Interviewer: How does an antibody grip a loop-rich site where greasy leucines and prolines sit among charged side chains? The target is a Trm112 family protein from Streptomyces.

Target sequence: MNPDDPLLKILACPLDKGPLVLLLPEEPGPDAGTDAPAGTGGAADQALYNPRLRRRYPILDGIPQLLPSSGEQVTEDEHERLLERAAS

Starting antibody Fv: VH: EVQLVESGGGLVQPGRSLRLSCTASGFTDNIFIIDWVRQAPGKGLEWVAEIISLEDPEHTEYAESVKGRFTISRDDSKSIVYLQMNSLRTEDTALYYCTRNYVYEIGYSYYQAMDVWGKGTTVTVSS VL: DIQMTQSPSSVSASVGDRVTITCRASQSIGNNLNWYQQKPGKAPKLLIYKANTLQSGVPSRFSGSGSGTDFTLTISSLQPEDFASYFCQQDGFPPATFGGGTKVEME

Here is the predicted structure of the unmutated complex.
């Protein structure tokens, strides 16, 4: 999904109806690279993030997965790292 | 079959507290949204509070009229949502419903509506 | 908060009549508008969500229309079980807010 995609301005979290932040793939970490199958989009995939709920939704093949059950909670440590990136 | 049952209503004097319970059964989803909605005698519906069933952090919202006085919480092990109502006022007199705010998917859009309601529990705040 | 203005506050009608209830939002809410039916002494029941989509089990004589700020609930041919109060509710922008209600009563 392109960071400039106008869909980002109208996408909302299905739970709290608030805005979502596009997370671009991080550079692969050692653990992510060794455990993820090639081409499956493991730790390198894009996601949409709700910083208010600390909840992350995957983007698979450019399609956001925004069913409530598709989200996962982000740890407090990772949330703080994500907030530091967004503030930059 | 999803069911919600409220309890804990009663007659109390202004300034006192009550705790309402909403017992949920038949839920198959791990994520759910529970709202409290009240209806004063002969009046319309007023949203009061909401909880989203996430673990760490817990997520709650309140109507401005109850913020600071009411607290919504839940007990995962018993499938119960609570509404702790402190510093009650005569204007809090109402029938209190708990309701599920269900998330509908249509296309890639999401919509919420209160699709399951309990029968309500009556709170009367009177001198 | 978004104010929901519902009209009329009551309507007297006979079985077989077409009944129209309107709801206006103080700002655009897109199609995030729900309709509920409440019979005396009972909890509200969801009729319509997303402005025009019938909840499962709701008879097809109920229909919803509108978007933005102006919405309509229509009962095409009133039945005896339809004498009740009807409420609109916006769910586009927290907090959720309800219209004041419309009581549909037997003429």
């Amino acid at each position: 999904m392109n960071p400039d995609d106008p869909l980002l301005k109208i996408l909302a979290c299905p739970l709290d109806k608030g805005p979502l932040v596009l997370l671009l793939p991080e550079e692969p970490g050692p653990d992510a690279g060794t455990d993820a199958p090639a081409g499956t989009g493991g730790a390198a995939d894009q996601a949409l993030y709700n910083p208010r709920l600390r909840r992350r939704y995957p983007i698979l093949d450019g399609i956001p997965q925004l069913l409530p059950s598709s989200g996962e909670q982000v740890t407090e440590d990772e949330h703080e790292r994500l907030l530091e990136r967004a503030a930059s | 079959e999803v069911q919600l049952v409220e309890s804990g209503g009663g007659l109390v004097q202004p300034g006192r507290s009550l705790r309402l319970s909403c017992t949920a059964s038949g839920f198959t989803d791990n994520i759910f949204i529970i709202d409290w909605v009240r209806q004063a005698p002969g009046k319309g519906l007023e949203w009061v509070a909401e909880i989203i069933s996430l673990e760490d952090p817990e997520h709650t919202e309140y109507a401005e009229s109850v913020k600071g006085r009411f607290t919504i919480s839940r007990d995962d092990s018993k499938s119960i949502v609570y509404l702790q109502m402190n510093s009650l006022r005569t204007e809090d007199t109402a029938l209190y419903y708990c309701t599920r705010n269900y998330v509908y998917e249509i296309g890639y859009s999401y919509y919420q509506a209160m699709d399951v309601w309990g029968k309500g529990t009556t709170v009367t705040v009177s001198s | 908060d978004i104010q929901m203005t519902q009209s009329p506050s009551s309507v007297s009608a006979s079985v077989g009549d077409r009944v129209t209830i309107t709801c206006r939002a103080s700002q655009s809410i897109g199609n995030n508008l729900n309709w509920y039916q409440q019979k005396p002494g009972k909890a509200p029941k969801l009729l319509i969500y997303k402005a025009n989509t019938l909840q499962s089990g709701v008879p097809s004589r109920f229909s919803g229309s509108g978007s933005g700020t102006d919405f309509t609930l229509t009962i095409s041919s009133l039945q005896p079980e339809d004498f009740a109060s009807y409420f609109c509710q916006q769910d586009g922008f927290p907090p959720a807010t309800f219209g004041g209600g419309t009581k549909v009563e037997m003429e």

Designer: It has to cover the hydrocarbon while giving polar groups partners. Every structure and binding outcome here is computed, not measured. Numbering runs sequentially along each chain.

Interviewer: Each candidate builds on the best design so far, the template. Heavy-chain Q112 hydrogen-bonds to the target backbone at P14 and L15 and touches K17. Is Q112→E a weaker or stronger partner?

Designer: Weaker, by prediction, and no reliable pose emerges. Glutamate probably suffers because it brings charge and cannot donate hydrogen bonds to backbone carbonyls.

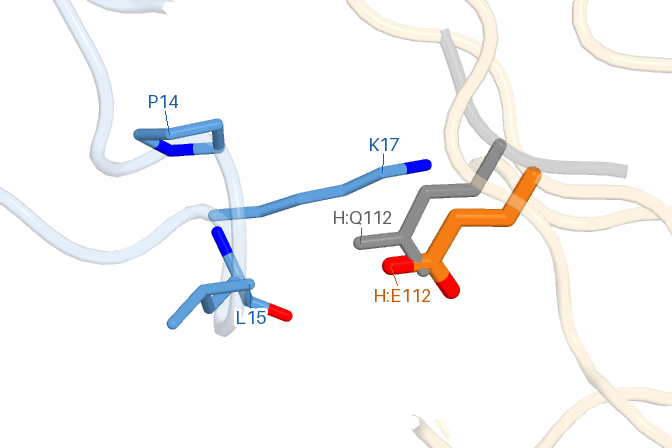
Heavy-chain Q112→E, old side chain gray and new orange, with target P14, L15 and K17 in blue. These views use one predicted model apiece and draw its polar contacts as dashes; some don't hold up in repeat predictions, and the text doesn't count them.

Interviewer: Heavy-chain P57, in CDR-H2, rests against target R54. Tell me plainly whether P57→V helps or harms.

Designer: It helps predicted binding and becomes the template. Valine reaches target L53 too, and heavy-chain H59 gains target D16 and R52, although heavy-chain Y110 loses target L67. Removing the rigid ring may let the loop settle.

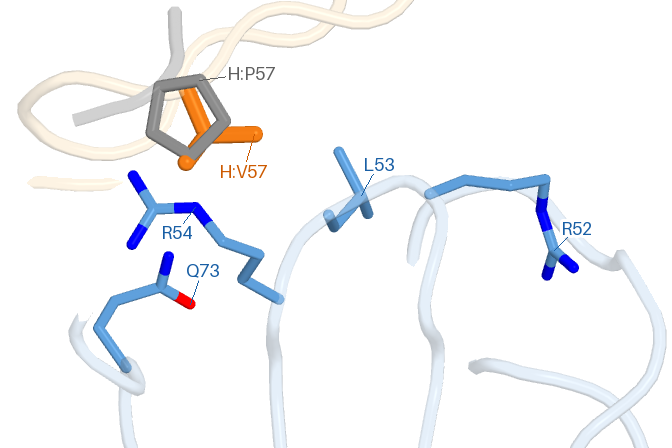
Heavy-chain P57→V with target R52, L53, R54 and Q73.

Interviewer: Heavy-chain G107, in CDR-H3, grazes target L67. Is G107→R an upgrade or a downgrade?

Designer: Neither; a predicted sideways move, so glycine stays. Arginine remains equally peripheral, apparently finding no partner.

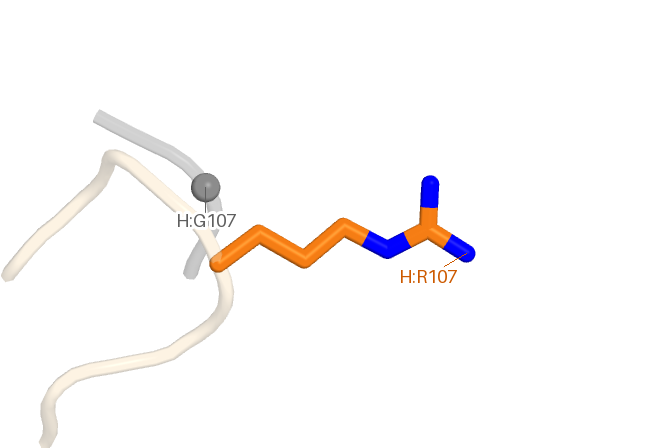
Heavy-chain G107→R, with no target residue close enough to draw.

Interviewer: Light-chain P94, in CDR-L3, lies against target K17. What happens with P94→V?

Designer: Predicted binding improves, and valine joins the template. It touches the same lysine, so the contacts don't explain the gain.

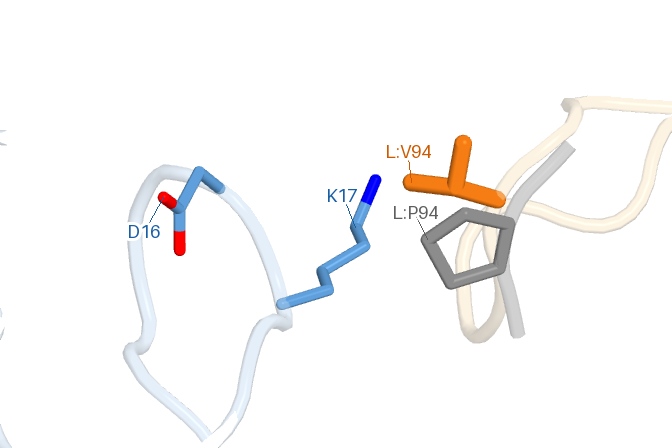
Light-chain P94→V with target D16 and K17.

Interviewer: Heavy-chain I31, in CDR-H1, touches target L15. Would I31→W be preferred over the template?

Designer: No; neither is predicted to bind better. Tryptophan adds target P68, but heavy-chain I52 and H59 lose contacts, perhaps cancelling the benefit.

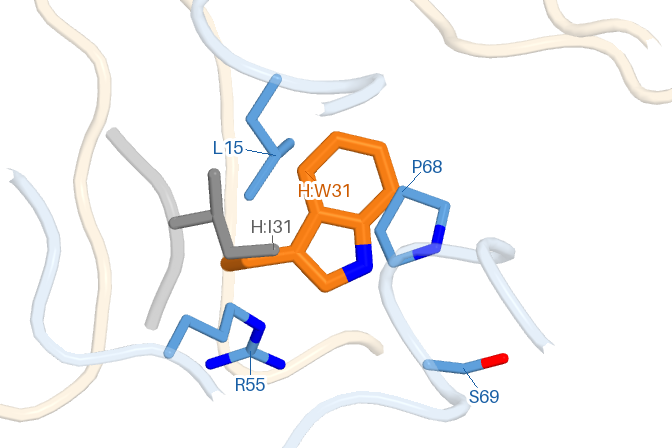
Heavy-chain I31→W with target L15, R55, P68 and S69.

Interviewer: Light-chain F93 only brushes target K17. If I order F93→R, should I expect better or worse binding?

Designer: Expect about the same. Arginine hardly engages the lysine either, which may explain why the like charge is tolerated.

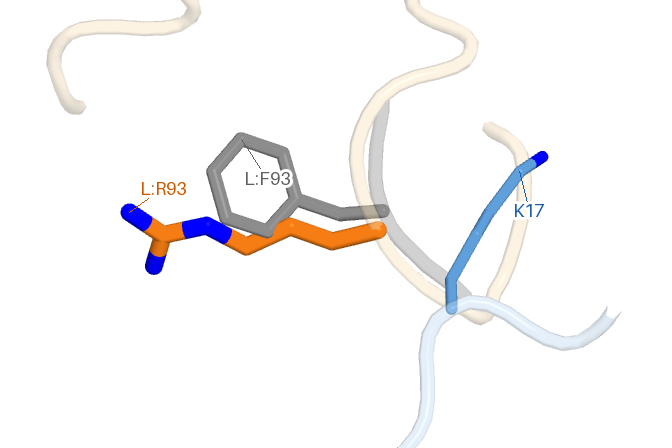
Light-chain F93→R with target K17.

Interviewer: Heavy-chain L54 contacts target R55 and Q73, while heavy-chain H59 meets target D16, R52 and L53. Is L54→G with H59→M weaker or stronger?

Designer: Weaker, the prediction suggests. Glycine holds no lasting contact, and methionine misses target R52. Lost packing is plausible, but neither substitution is isolated.

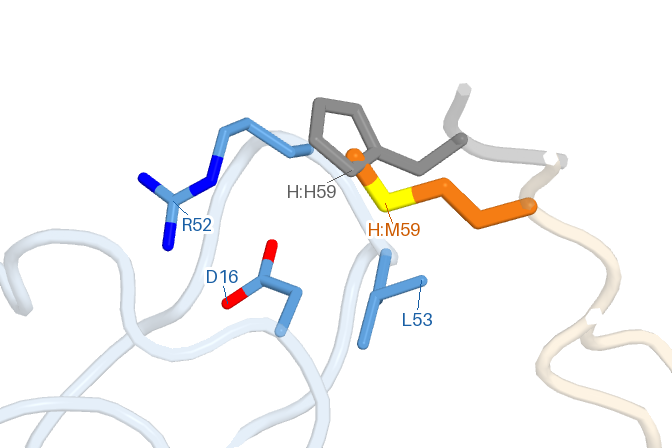
Heavy-chain H59→M with target D16, R52 and L53.

Interviewer: Heavy-chain V57 sits against target L53 and R54. Does V57→A help or harm?

Designer: It harms modelled binding. Alanine scarcely reaches either residue, so a methyl group seems too small here.

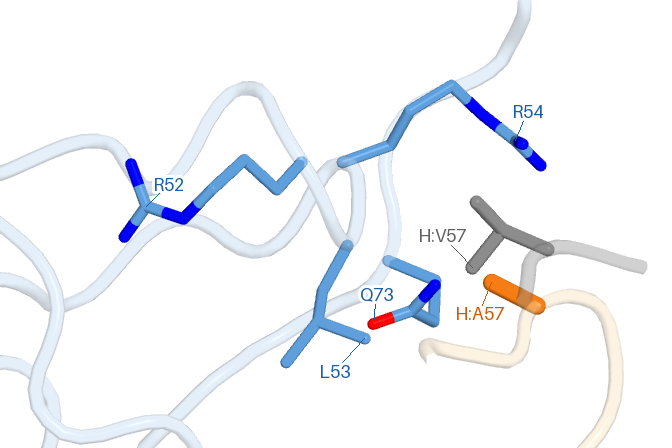
Heavy-chain V57→A with target R52, L53, R54 and Q73.

Interviewer: Heavy-chain L54 meets target R55 and Q73, and light-chain V94 meets target K17. Is L54→R with V94→D an upgrade or a downgrade?

Designer: A large predicted downgrade, without a trustworthy pose. Arginine might repel target R55, and aspartate might suit the lysine's hydrocarbon stem poorly; either could be responsible.

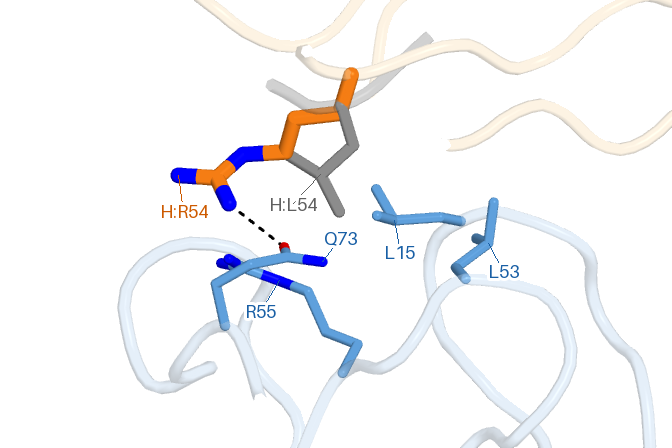
Heavy-chain L54→R with target L15, L53, R55 and Q73.

Interviewer: Heavy-chain D56 forms a salt bridge with target R54. What happens with D56→N?

Designer: Nothing really; computed binding is roughly unchanged, and aspartate stays. Asparagine hydrogen-bonds to that arginine, which apparently suffices.

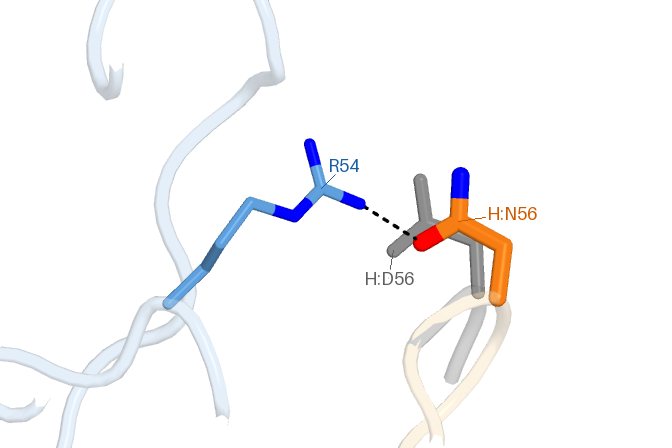
Heavy-chain D56→N with target R54.

Interviewer: Beside that salt bridge, heavy-chain V57 covers target L53 and R54. Would heavy-chain D56→N with V57→P be preferred?

Designer: No, the template is predicted to bind far better. Proline misses target L53, and asparagine now only skims target R54. Since D56→N alone is tolerated, proline is the likelier cause, though the two may compound.

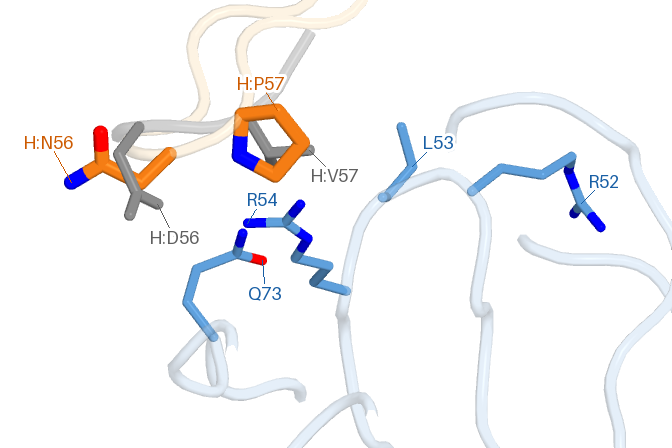
Heavy-chain D56→N and V57→P with target R52, L53, R54 and Q73.

Interviewer: Heavy-chain E55 touches target Q73, and heavy-chain Y110 lies across target P14, L66 and P68. Does E55→Q with Y110→L bind better or worse?

Designer: Far worse; predicted binding drops sharply. Glutamine keeps its contact, leucine trades target L66 for L67, and heavy-chain E105 loses a hydrogen bond to target S69. The aromatic ring may matter, but this pair cannot establish that.

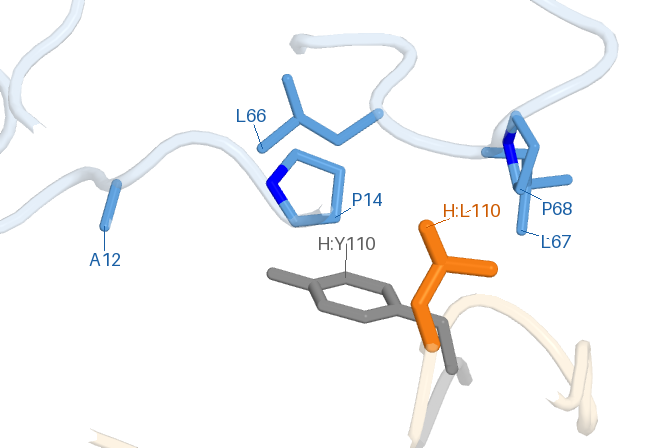
Heavy-chain Y110→L with target P14, L66, L67 and P68.

Interviewer: Heavy-chain Y108 makes only glancing contact with target L67. Is Y108→G weaker or stronger?

Designer: Apparently neither, as modelled. Glycine is similarly marginal, suggesting this ring contributes little. The template keeps tyrosine.

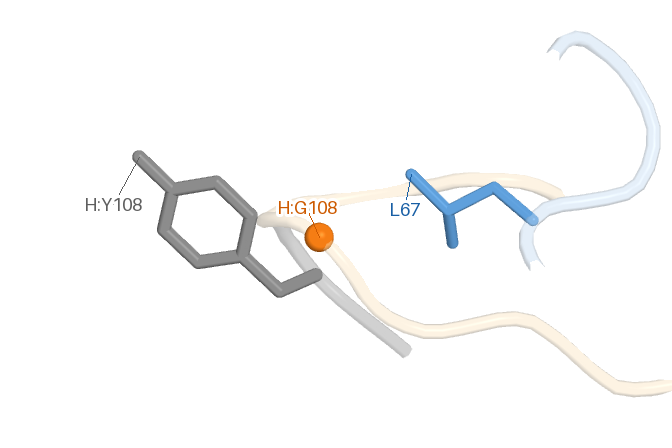
Heavy-chain Y108→G with target L67.

Interviewer: Return to heavy-chain L54, against target R55 and Q73. Does L54→P help or harm?

Designer: It harms predicted binding greatly. Proline adds target L15 and L53, yet heavy-chain I31, H59 and E105 each lose contact elsewhere. Its constrained backbone may distort the loop, so touching more residues need not mean fitting better.

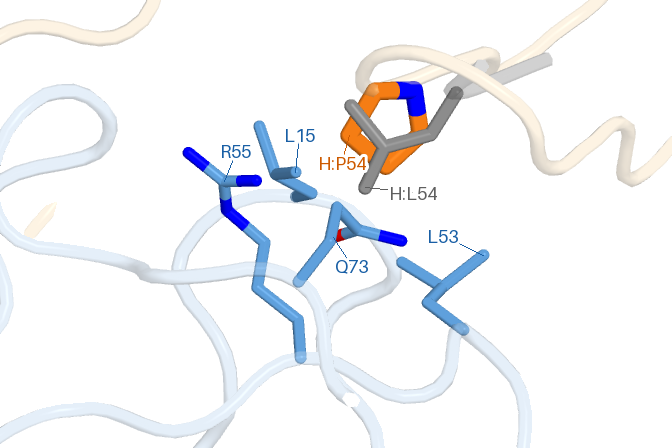
Heavy-chain L54→P with target L15, L53, R55 and Q73.

Interviewer: Heavy-chain I52 nestles against target D16 and L53, while heavy-chain Y108 grazes target L67. Is I52→F with Y108→F an upgrade or a downgrade?

Designer: A steep predicted downgrade, with no dependable pose. Because heavy-chain 108 tolerates even glycine, I suspect crowding at heavy-chain 52, though that substitution is not isolated.

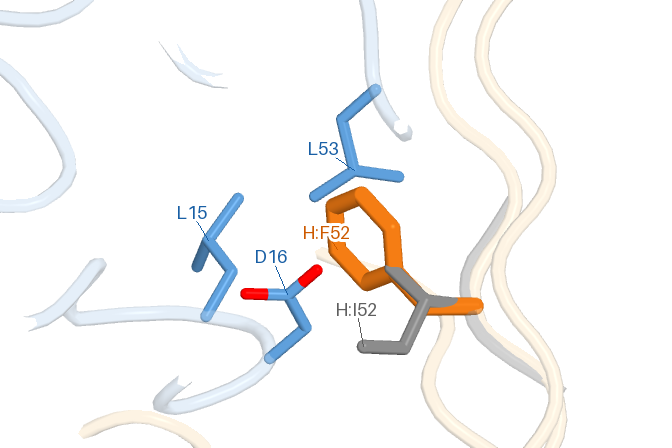
Heavy-chain I52→F, laid onto the template's pose, with target L15, D16 and L53.

Interviewer: Heavy-chain S109 scarcely reaches target L67. What happens with S109→R?

Designer: Predicted binding gets weaker. Arginine makes the same faint contact, which leaves the loss unexplained.

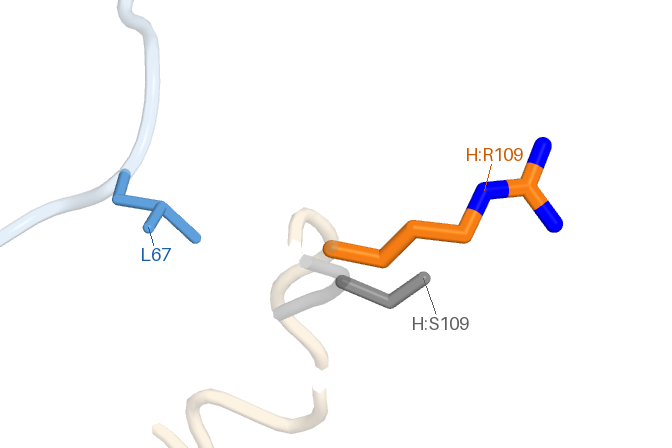
Heavy-chain S109→R with target L67.

Interviewer: Heavy-chain Y108 brushes target L67, and heavy-chain Q112 hydrogen-bonds to target K17 and the backbone of P14 and L15. Would Y108→E with Q112→H be preferred?

Designer: Yes, it is predicted to bind better, and both enter the template. Glutamate stays peripheral; histidine keeps the bond to target P14 and leans against L15 and K17. A ring combining hydrogen bonding with packing may suit this loop, but neither substitution earns the credit alone.

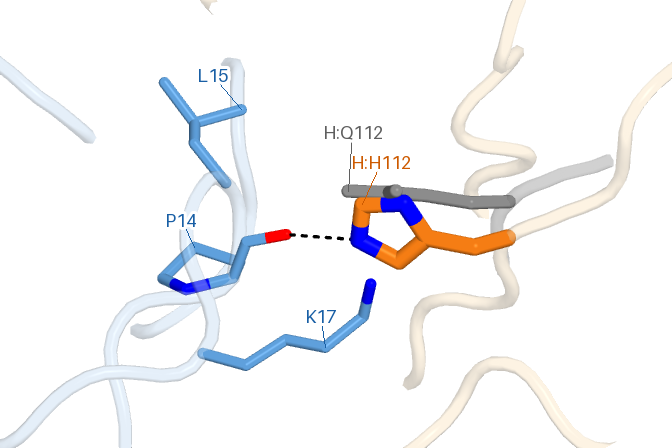
Heavy-chain Q112→H with target P14, L15 and K17.

Interviewer: Which candidate is best overall?

Designer: That one, predicted to bind far better than the start. It carries heavy-chain P57→V, Y108→E and Q112→H, plus light-chain P94→V.

Final sequence: VH: EVQLVESGGGLVQPGRSLRLSCTASGFTDNIFIIDWVRQAPGKGLEWVAEIISLEDVEHTEYAESVKGRFTISRDDSKSIVYLQMNSLRTEDTALYYCTRNYVYEIGESYYHAMDVWGKGTTVTVSS VL: DIQMTQSPSSVSASVGDRVTITCRASQSIGNNLNWYQQKPGKAPKLLIYKANTLQSGVPSRFSGSGSGTDFTLTISSLQPEDFASYFCQQDGFVPATFGGGTKVEME

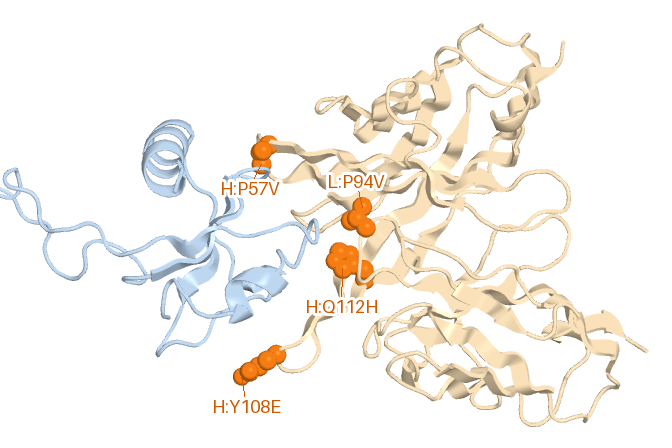
The final complex, target pale blue and binder pale orange, with side chains that differ from the start as orange spheres.

Interviewer: So what does this target want from a binder?

Designer: Along the target's P14 to K17 loop, the predictions favor a hydrogen-bond donor such as histidine at heavy-chain 112 and a hydrophobic residue at heavy-chain 31. Target K17 takes valine at light-chain 94 and a salt bridge from light-chain D91.

Around target L53, R54 and R55, they favor aliphatic heavy-chain I52, L54 and V57, supported by H59, with aspartate or asparagine at 56. Heavy-chain Y110 covers target P14, and heavy-chain E105 hydrogen-bonds to target S69.

They disfavor proline at heavy-chain 54 or 57, alanine at 57, arginine at 109 and glutamate at 112. Paired substitutions also suggest caution about enlarging heavy-chain I52, replacing heavy-chain Y110, or putting charge at heavy-chain 54 or light-chain 94.